Editing an antibody Fv against a DUF2171 protein from Myxococcia

Target, the DUF2171 domain-containing protein or one domain of it: MQAMIEKATIGDHVFLEDGGEEIGAVRQIQRTELVIYVEGAGDFTIPHDAVRAVHYGKVVLDANKLEPRVLSAAQAAHANEINENAPDRPETD

Starting Fv: VH: QVQLVESGGGLVKPGGSLRLSCAASGFTFSNYSMSWVRQAPGKGLEWVGRILSKGYHYTTDYAAPVKGRFTFSRDDSKNTLYLQMSSLKTEDTALYYCTTDRRIRGRFHRYLAYWGQGTLVTVSS VL: DIQMTQSPSSLSASVGDRVTITCRASQSISDYLNWYQQKPGKAPKFLIYATSNLAGGVPSRFRGSGSGTDFTLTISSLQPEDFATYYCQQVLFFLGTFGQGTKVEIK

Modelled complex:
């Protein structure tokens, strides 16, 4: 647990579940907590034990250890992405 | 194709107000988050802020120099983005671009894909 | 606030030269960096997303690299249409901050 959190850095990509889509990024790493930014919702403070995995610039959260308001924000980010009909890659004219 | 046309720029005295518009066509406007970027004459690009799409409930974010003075809004039924400026300062003199603020699928990484030609705002006594 | 600093502010180069432009962030931004190209009198054009990925239609002579705080844009063989000002933009927290720009001029 502590060794896993030591691998996290500011700017790491944050995922709600393994294989899920990105919901945000690490804003700040504190002694016992992680601050994450979630698109469209702002900052949330997450206990370190809610981190399931850290590797290769990615942080995966354990949904079962998150407050309901964080889960709601993450689910809204997923729903908004689907509704925006985003392209697979950027284009130029 | 995709087209963004800004309008409403002009000369205004310090302390004044001005409303910019950005008319969009060639894409489903309600699906797109939008940004404003400005460029002072002879200077670099400065992000002014953004208004997210309908799916994000039109959440707004403003750059510090304009927060409290500028207000973004949009009318998806008219495919139009608005920038209401108030308490204008000489430092706000710039060419104002509207841009699409698009998201990469599966990430929240955003980029400014399409740009208008800009509309000039001059704040001078 | 994340500040973005580009180097150099300007450079002169000849057609065919290899050009390297750098962008440094005041804190780690992972790979949340875009590049834009702006020719005189024109609106900017989107060039590269997520540090290294070319936008559609961008020639392969453009290459982006880096991570964390240090990033580069490389043009492997400069062409006449590449004389422009280049801007990096960080987008880590959707408060997009541009670098001050690097002007690439003909020698």
């Amino acid at each position: 647990m502590q060794a896993m959190i030591e691998k996290a850095t500011i700017g790491d990509h944050v995922f709600l579940e393994d294989g899920g889509e990105e919901i945000g990024a690490v804003r700040q790493i504190q002694r016992t907590e992680l601050v994450i930014y979630v698109e469209g919702a702002g900052d949330f403070t997450i206990p370190h034990d809610a981190v399931r995995a850290v590797h290769y610039g990615k942080v995966v959260l354990d949904a079962n250890k998150l407050e309901p308001r964080v889960l709601s924000a993450a689910q809204a980010a997923h729903a908004n992405e689907i509704n925006e009909n985003a392209p697979d890659r950027p284009e130029t004219d | 194709q995709v087209q963004l046309v800004e309008s409403g720029g002009g000369l205004v005295k310090p302390g004044g107000s001005l409303r910019l518009s950005c008319a969009a066509s060639g894409f489903t406007f309600s699906n797109y988050s939008m940004s404003w970027v400005r460029q002072a004459p002879g200077k670099g690009l400065e992000w002014v802020g953004r208004i997210l799409s309908k799916g994000y409930h039109y959440t707004t974010d403003y750059a510090a120099p304009v927060k409290g003075r500028f207000t973004f809004s949009r009318d998806d039924s008219k495919n139009t983005l608005y920038l209401q400026m108030s308490s204008l300062k000489t430092e706000d003199t710039a060419l104002y671009y509207c841009t699409t603020d698009r998201r990469i699928r599966g990430r929240f990484h955003r980029y400014l894909a399409y740009w208008g030609q800009g509309t000039l705002v001059t704040v001078s006594s | 606030d994340i500040q973005m600093t580009q180097s150099p502010s300007s450079l002169s180069a000849s057609v065919g030269d290899r050009v390297t432009i750098t962008c440094r962030a005041s804190q780690s931004i992972s790979d949340y960096l875009n590049w834009y190209q702006q020719k005189p009198g024109k609106a900017p054009k989107f060039l590269i997303y997520a540090t290294s990925n070319l936008a559609g239609g961008v020639p392969s002579r453009f290459r982006g690299s880096g991570s964390g705080t240090d990033f580069t844009l490389t043009i492997s063989s400069l062409q006449p249409e590449d004389f422009a000002t280049y801007y990096c933009q960080q987008v880590l927290f959707f408060l997009g901050t541009f670098g001050q720009g690097t002007k690439v001029e003909i020698k």

The site combined a strand surface (His13, Ala25, Arg27, Tyr37), acidic loop residues (Glu22, Glu39) and a helical stretch around Asn80 to Glu84. Binder residues are marked VH or VL and numbered sequentially along each chain; unmarked residues are the target's. All structures and binding outcomes here were computed, and none was measured. Each mutant was built on, and compared with, the best design so far, called the template.

The first mutant combined VH Tyr56→Asp, VH Gly106→Pro and VL Phe94→Tyr. The tyrosine had hydrogen-bonded to Glu39 and lain against Asn80 and Glu84, the glycine backbone had bonded to Glu22 and Glu81, and the phenylalanine had touched Tyr37. Predicted affinity decreased sharply, and no reliable complex emerged. Aspartate may have been repelled by the glutamates, and proline lacks a backbone NH to donate, but neither was tested alone.

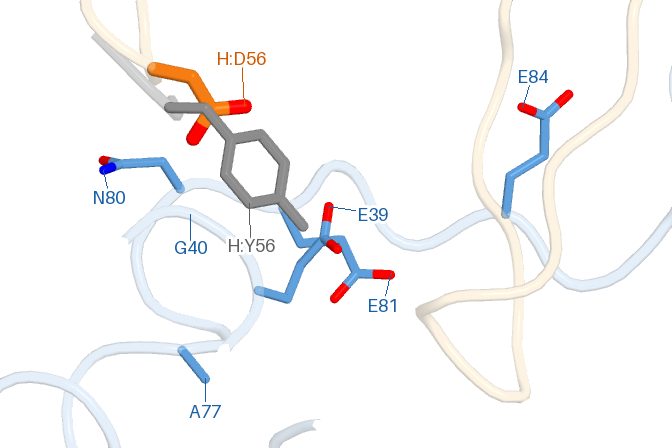
VH Tyr56→Asp near Glu39, Asn80 and Glu84, with the old side chain gray, the new one orange and target residues blue. Each close-up shows one of several predicted models, with close polar atoms joined by dashes; the text goes by what most predictions agree on, which may be fewer bonds.

Next came VH Ser53→Asn, VH Asp101→Ile, VL Tyr32→Asp and VL Phe94→Pro. The serine had hydrogen-bonded to Glu84, the tyrosine to His13 and Glu22, and the phenylalanine had met Tyr37; the aspartate had no lasting contact. Predicted affinity increased, making this the template. The Fv shifted: VH Asn53 bonded to the Asn80 backbone, VL Asp32 held His13, VL Pro94 rested on Tyr37, and VH Arg102 paired with Glu84. No single edit could be credited.

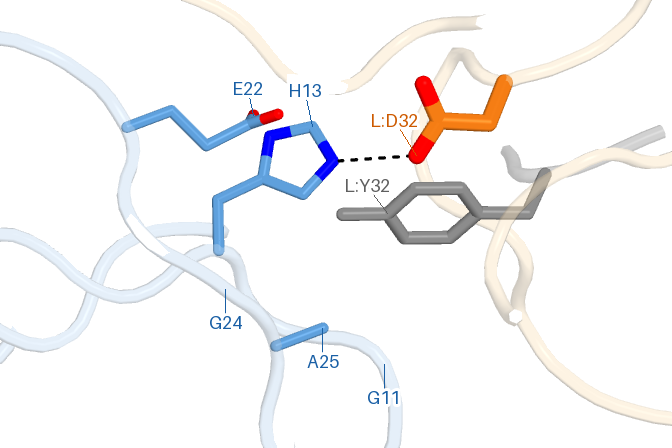
VL Tyr32→Asp beside His13, Glu22 and Ala25.

VH Gly55→Val altered a CDR-H2 residue whose backbone had hydrogen-bonded to Asn80. The model returned a decrease in affinity. Valine leaned on Asn80, but the VH Asn53 bond and a salt bridge from VH Arg103 to Glu39 disappeared. In this template, the added bulk may have disturbed its neighbors.

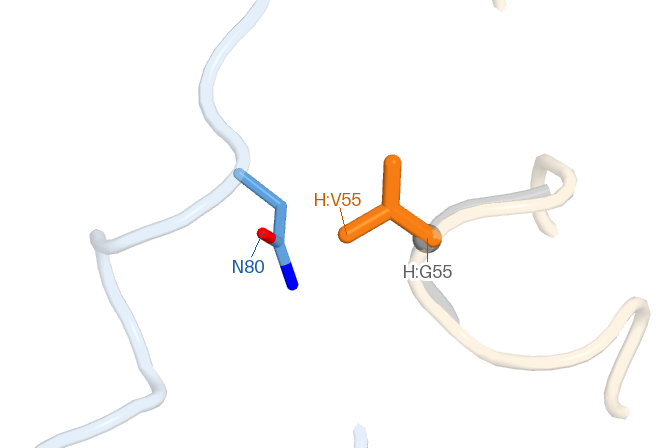
VH Gly55→Val next to Asn80.

VL Ala55→Gly removed a CDR-L2 methyl group that had grazed Pro87 and Arg89. Predicted affinity was essentially unchanged, so the template stayed. Glycine brushed Asp88, and VH Arg102 swapped Glu84 for Asp88, suggesting interchangeable contacts at this edge.

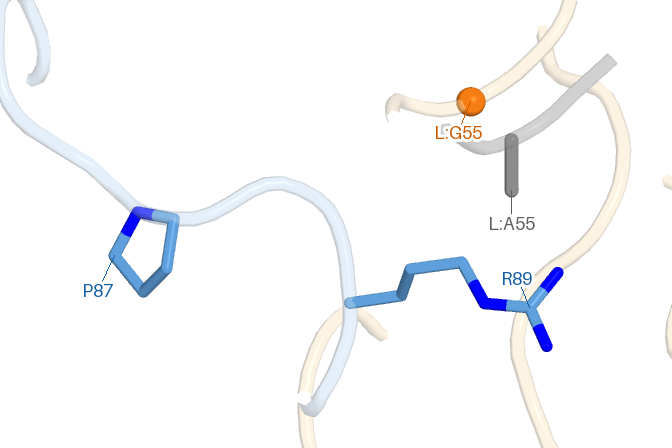
VL Ala55→Gly near Pro87 and Arg89.

Another mutant carried VH Gly55→Ala, VL Asp32→Ser, VL Val91→Ala and VL Pro94→Gly. The glycine had bonded to Asn80, the aspartate to His13, and the proline had touched Tyr37; the valine had no steady partner. A large decrease in predicted affinity followed. The Fv moved, VH Ala55 met Asn80, serine only skimmed His13, and VL Gly94 lost Tyr37. Weakening the light chain's hold on the strands was one plausible cause.

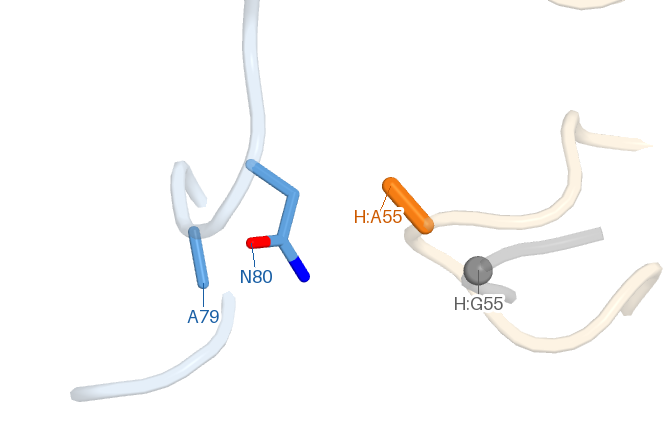
VH Gly55→Ala beside Ala79 and Asn80.

VH Phe108→Lys, VH Tyr111→Trp and VL Phe93→Trp changed three aromatics. In order, they had lain against Glu22, Ile23, Glu39, Ala77 and His78; against Pro87; and against Arg27 and Tyr37. Modelled affinity decreased steeply, with no dependable placement of the Fv. Lysine might have seemed suited to the glutamates, but it probably could not replace a broad ring, and either tryptophan could have added crowding.

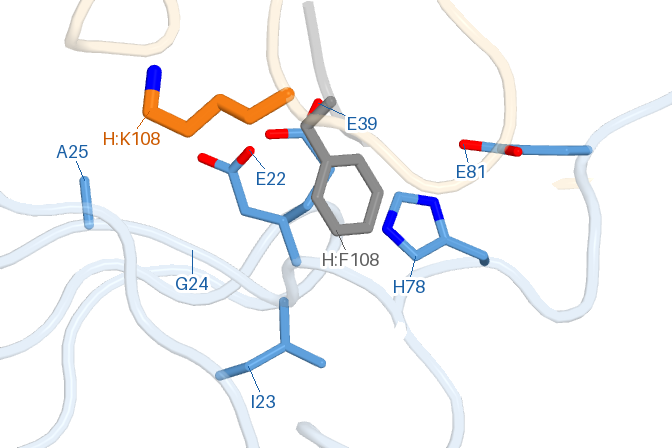
VH Phe108→Lys among Glu22, Ile23, Glu39 and His78.

VH Tyr32→Pro, VH Ile104→Tyr and VL Ser30→Ala followed. The tyrosine had rested on Ile82, while the isoleucine had only brushed Glu84, and the serine Gly11 and His13. Predicted affinity decreased greatly, and the binding geometry was left uncertain. Such modest contacts hardly explained it; proline may have distorted CDR-H1.

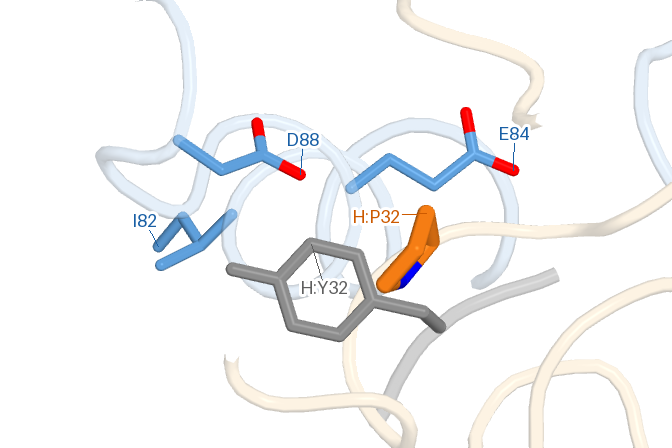
VH Tyr32→Pro near Ile82, Glu84 and Asp88.

VH Asn53→Trp replaced the side chain bonded to the Asn80 backbone. Computed affinity decreased. Tryptophan spread over Asn80, Asn83 and Glu84, even hydrogen-bonding to the last, but the Fv shifted and CDR-H1 lost Ile82. The ring apparently gained its contacts at the expense of the wider fit.

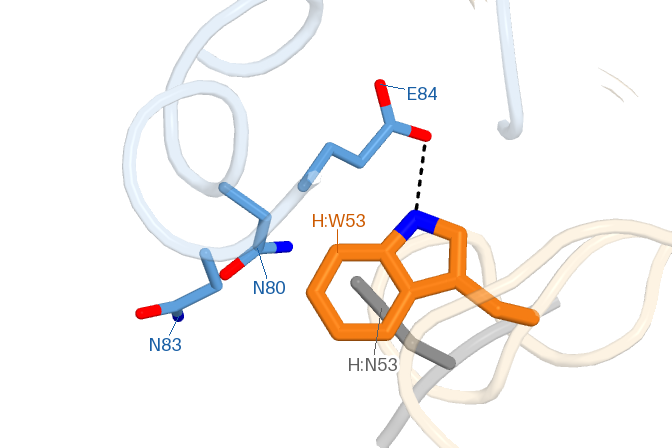
VH Asn53→Trp against Asn80, Asn83 and Glu84.

VH Asn31→Tyr, VH Phe108→Ser, VL Ser30→Arg and VL Phe93→Pro were tried together. The asparagine had touched Ile82 and the serine had grazed Gly11 and His13, while the phenylalanines had covered the patches around Glu22 and Tyr37. The result was a large decrease in predicted affinity, without a trustworthy complex. Losing both rings was a likely cause, though the other edits could have contributed.

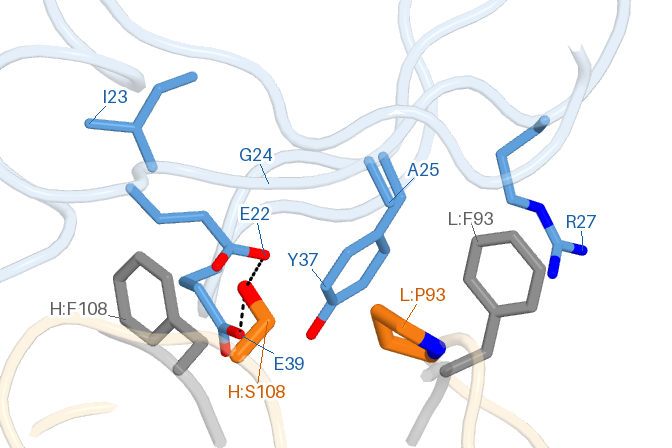
VH Phe108→Ser and VL Phe93→Pro, with Glu22, Ala25, Arg27, Tyr37 and Glu39.

VH Tyr32→Phe, VH Arg102→Glu and VH Arg107→His changed the Ile82 contact and the arginines paired with Glu84 and Glu22, respectively. Predicted affinity decreased. Phenylalanine did not keep Ile82, and neither of the other replacements made more than glancing contact. Removing positive charge and adding negative charge probably suited this acidic surface poorly.

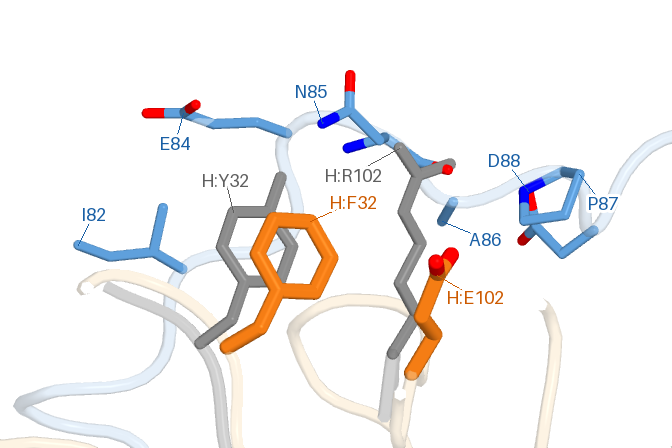
VH Arg102→Glu and VH Tyr32→Phe near Ile82, Glu84, Asn85 and Pro87.

VH Gly106→Leu and VH Arg107→Asn came with the framework edit VL Tyr49→Asp. The glycine had bonded to Glu22 backbone to backbone, the arginine had formed a salt bridge with it, and the tyrosine had lain on Ala86 and Pro87. Expected affinity decreased heavily, and the model found no convincing arrangement. Disrupting CDR-H3's close approach to Glu22 may have been responsible.

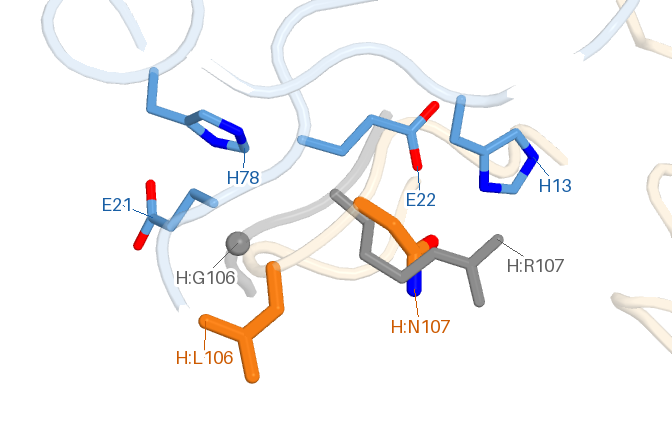
VH Gly106→Leu and VH Arg107→Asn near His13, Glu22 and His78.

VL Leu92→Ile reshaped a CDR-L3 side chain lying on Gly11 and Ala25. Predicted affinity increased, and the edit joined the template. Isoleucine kept both contacts, and neighboring VL Phe93 gained Ala25. Branching closer to the backbone may have seated the loop better against these small residues.

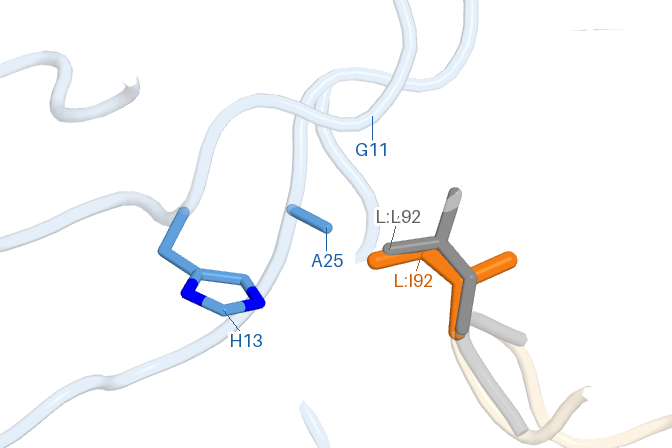
VL Leu92→Ile beside Gly11, His13 and Ala25.

VH Asn53→Lys, VH Arg103→Ile and VH Ala113→Asp altered residues that now only skimmed the target, at Asn80, at Glu81 and Glu84, and at Pro90, respectively. Modelled affinity showed a large decrease. Lysine bonded to the Asn80 backbone, while the others remained marginal. The contacts did not explain the loss, though the arginine's longer-range attraction may have mattered.

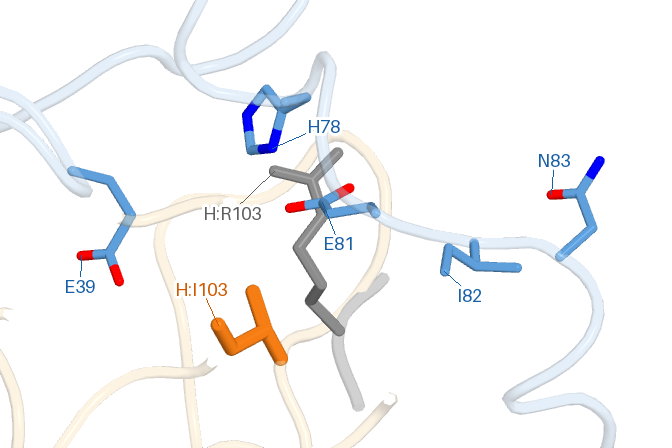
VH Arg103→Ile near Glu39, His78 and Glu81.

VH Arg110→His replaced a CDR-H3 residue that had formed a salt bridge with Glu39. Predicted affinity decreased sharply. Histidine, shorter and mostly neutral, found no stable partner, and VH Phe108 no longer lay against Glu22. As a lone edit, it strongly suggested that the arginine's charge and reach anchored the loop.

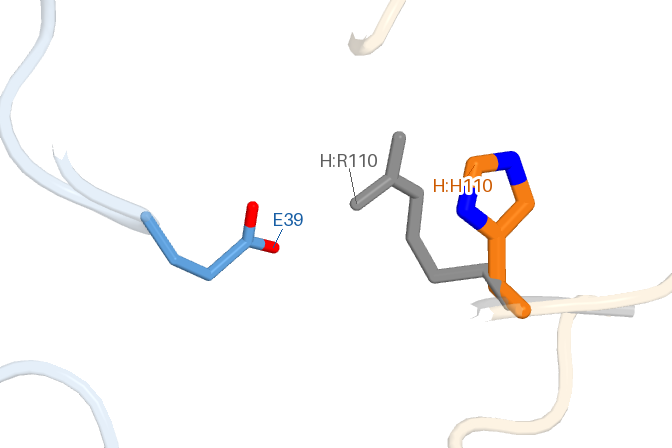
VH Arg110→His beside Glu39.

VH Gly55→Val returned alongside VH His109→Asn and VL Gly96→Trp. The VH glycine now only grazed Asn80, the histidine grazed Glu22, and the VL glycine had no regular contact. An increase in predicted affinity made this the template. Valine settled on Ala79 and Asn80, asparagine brushed His13 and Glu22, and tryptophan made no steady target contact. Since valine alone had been unfavorable earlier, either its context had changed or the other edits outweighed it.

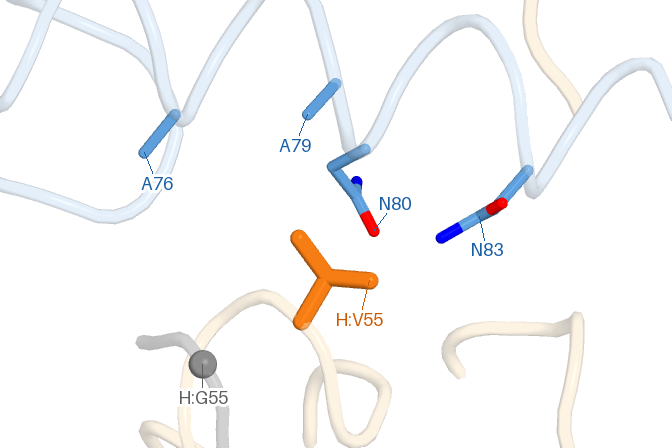
VH Gly55→Val near Ala76, Ala79 and Asn80.

VH Arg102→Leu removed a charge that by then lay only loosely against Asp88. Computed affinity stayed about level, and the edit was not kept. Leucine had no lasting partner, so this arginine appeared dispensable in this template.

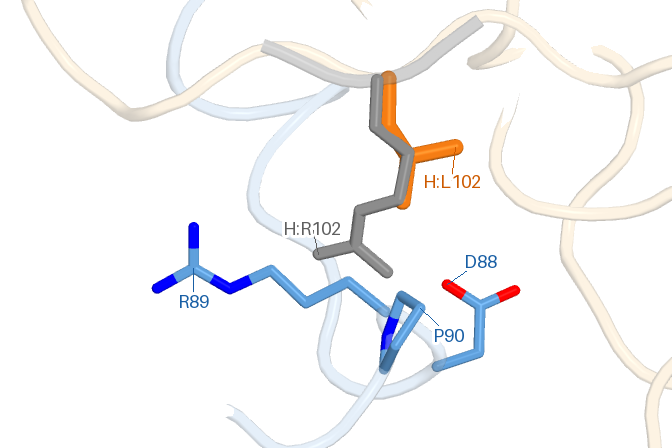
VH Arg102→Leu near Asp88, Arg89 and Pro90.

VL Asp31→Asn neutralized a CDR-L1 residue in light contact with His13. Predicted affinity held steady, leaving the template in place. Asparagine made the same faint contact, suggesting that the charge mattered little.

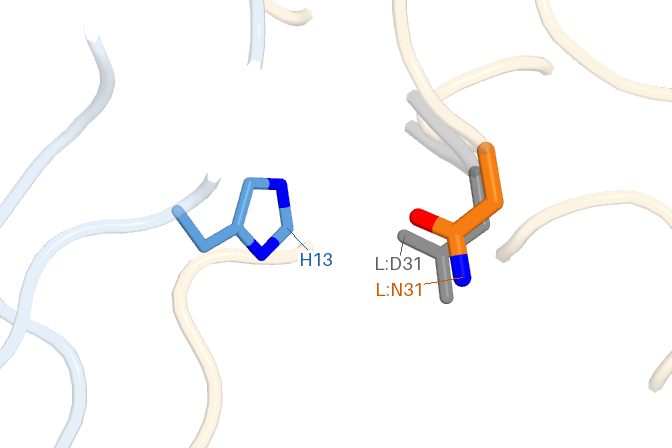
VL Asp31→Asn next to His13.

The best design carried VH Ser53→Asn, VH Gly55→Val, VH Asp101→Ile, VH His109→Asn, VL Tyr32→Asp, VL Leu92→Ile, VL Phe94→Pro and VL Gly96→Trp. Its predicted affinity was far above the start's, with moderate confidence in the modelled interface.

Final Fv: VH: QVQLVESGGGLVKPGGSLRLSCAASGFTFSNYSMSWVRQAPGKGLEWVGRILNKVYHYTTDYAAPVKGRFTFSRDDSKNTLYLQMSSLKTEDTALYYCTTIRRIRGRFNRYLAYWGQGTLVTVSS VL: DIQMTQSPSSLSASVGDRVTITCRASQSISDDLNWYQQKPGKAPKFLIYATSNLAGGVPSRFRGSGSGTDFTLTISSLQPEDFATYYCQQVIFPLWTFGQGTKVEIK

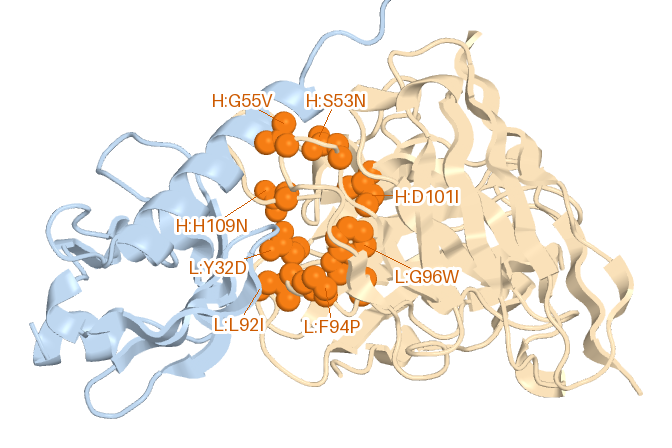
The final complex, with the target pale blue, the binder pale orange and side chains that differ from the start as orange spheres.

The predictions favored positive charge at Glu39, supplied by VH Arg110 and joined by VH Arg50, which also hydrogen-bonded to Tyr37. On the strands they favored nonpolar cover from VH Phe108, VL Ile92, VL Phe93 and VL Pro94, with VL Asp32 hydrogen-bonding to His13. VH Gly106 brought its backbone up to Glu22, while VH Tyr56 and VH Val55 met the helix. Of these, only VH Arg110 and VL Ile92 were supported by single edits.

The predictions argued against histidine at VH 110 and tryptophan at VH 53. More tentatively, they disfavored losing the central aromatic rings, replacing VH Gly106, or placing acids opposite the target's glutamates. Peripheral positions such as VL 31 and VL 55 tolerated small changes, and an added contact did not by itself mean higher predicted affinity.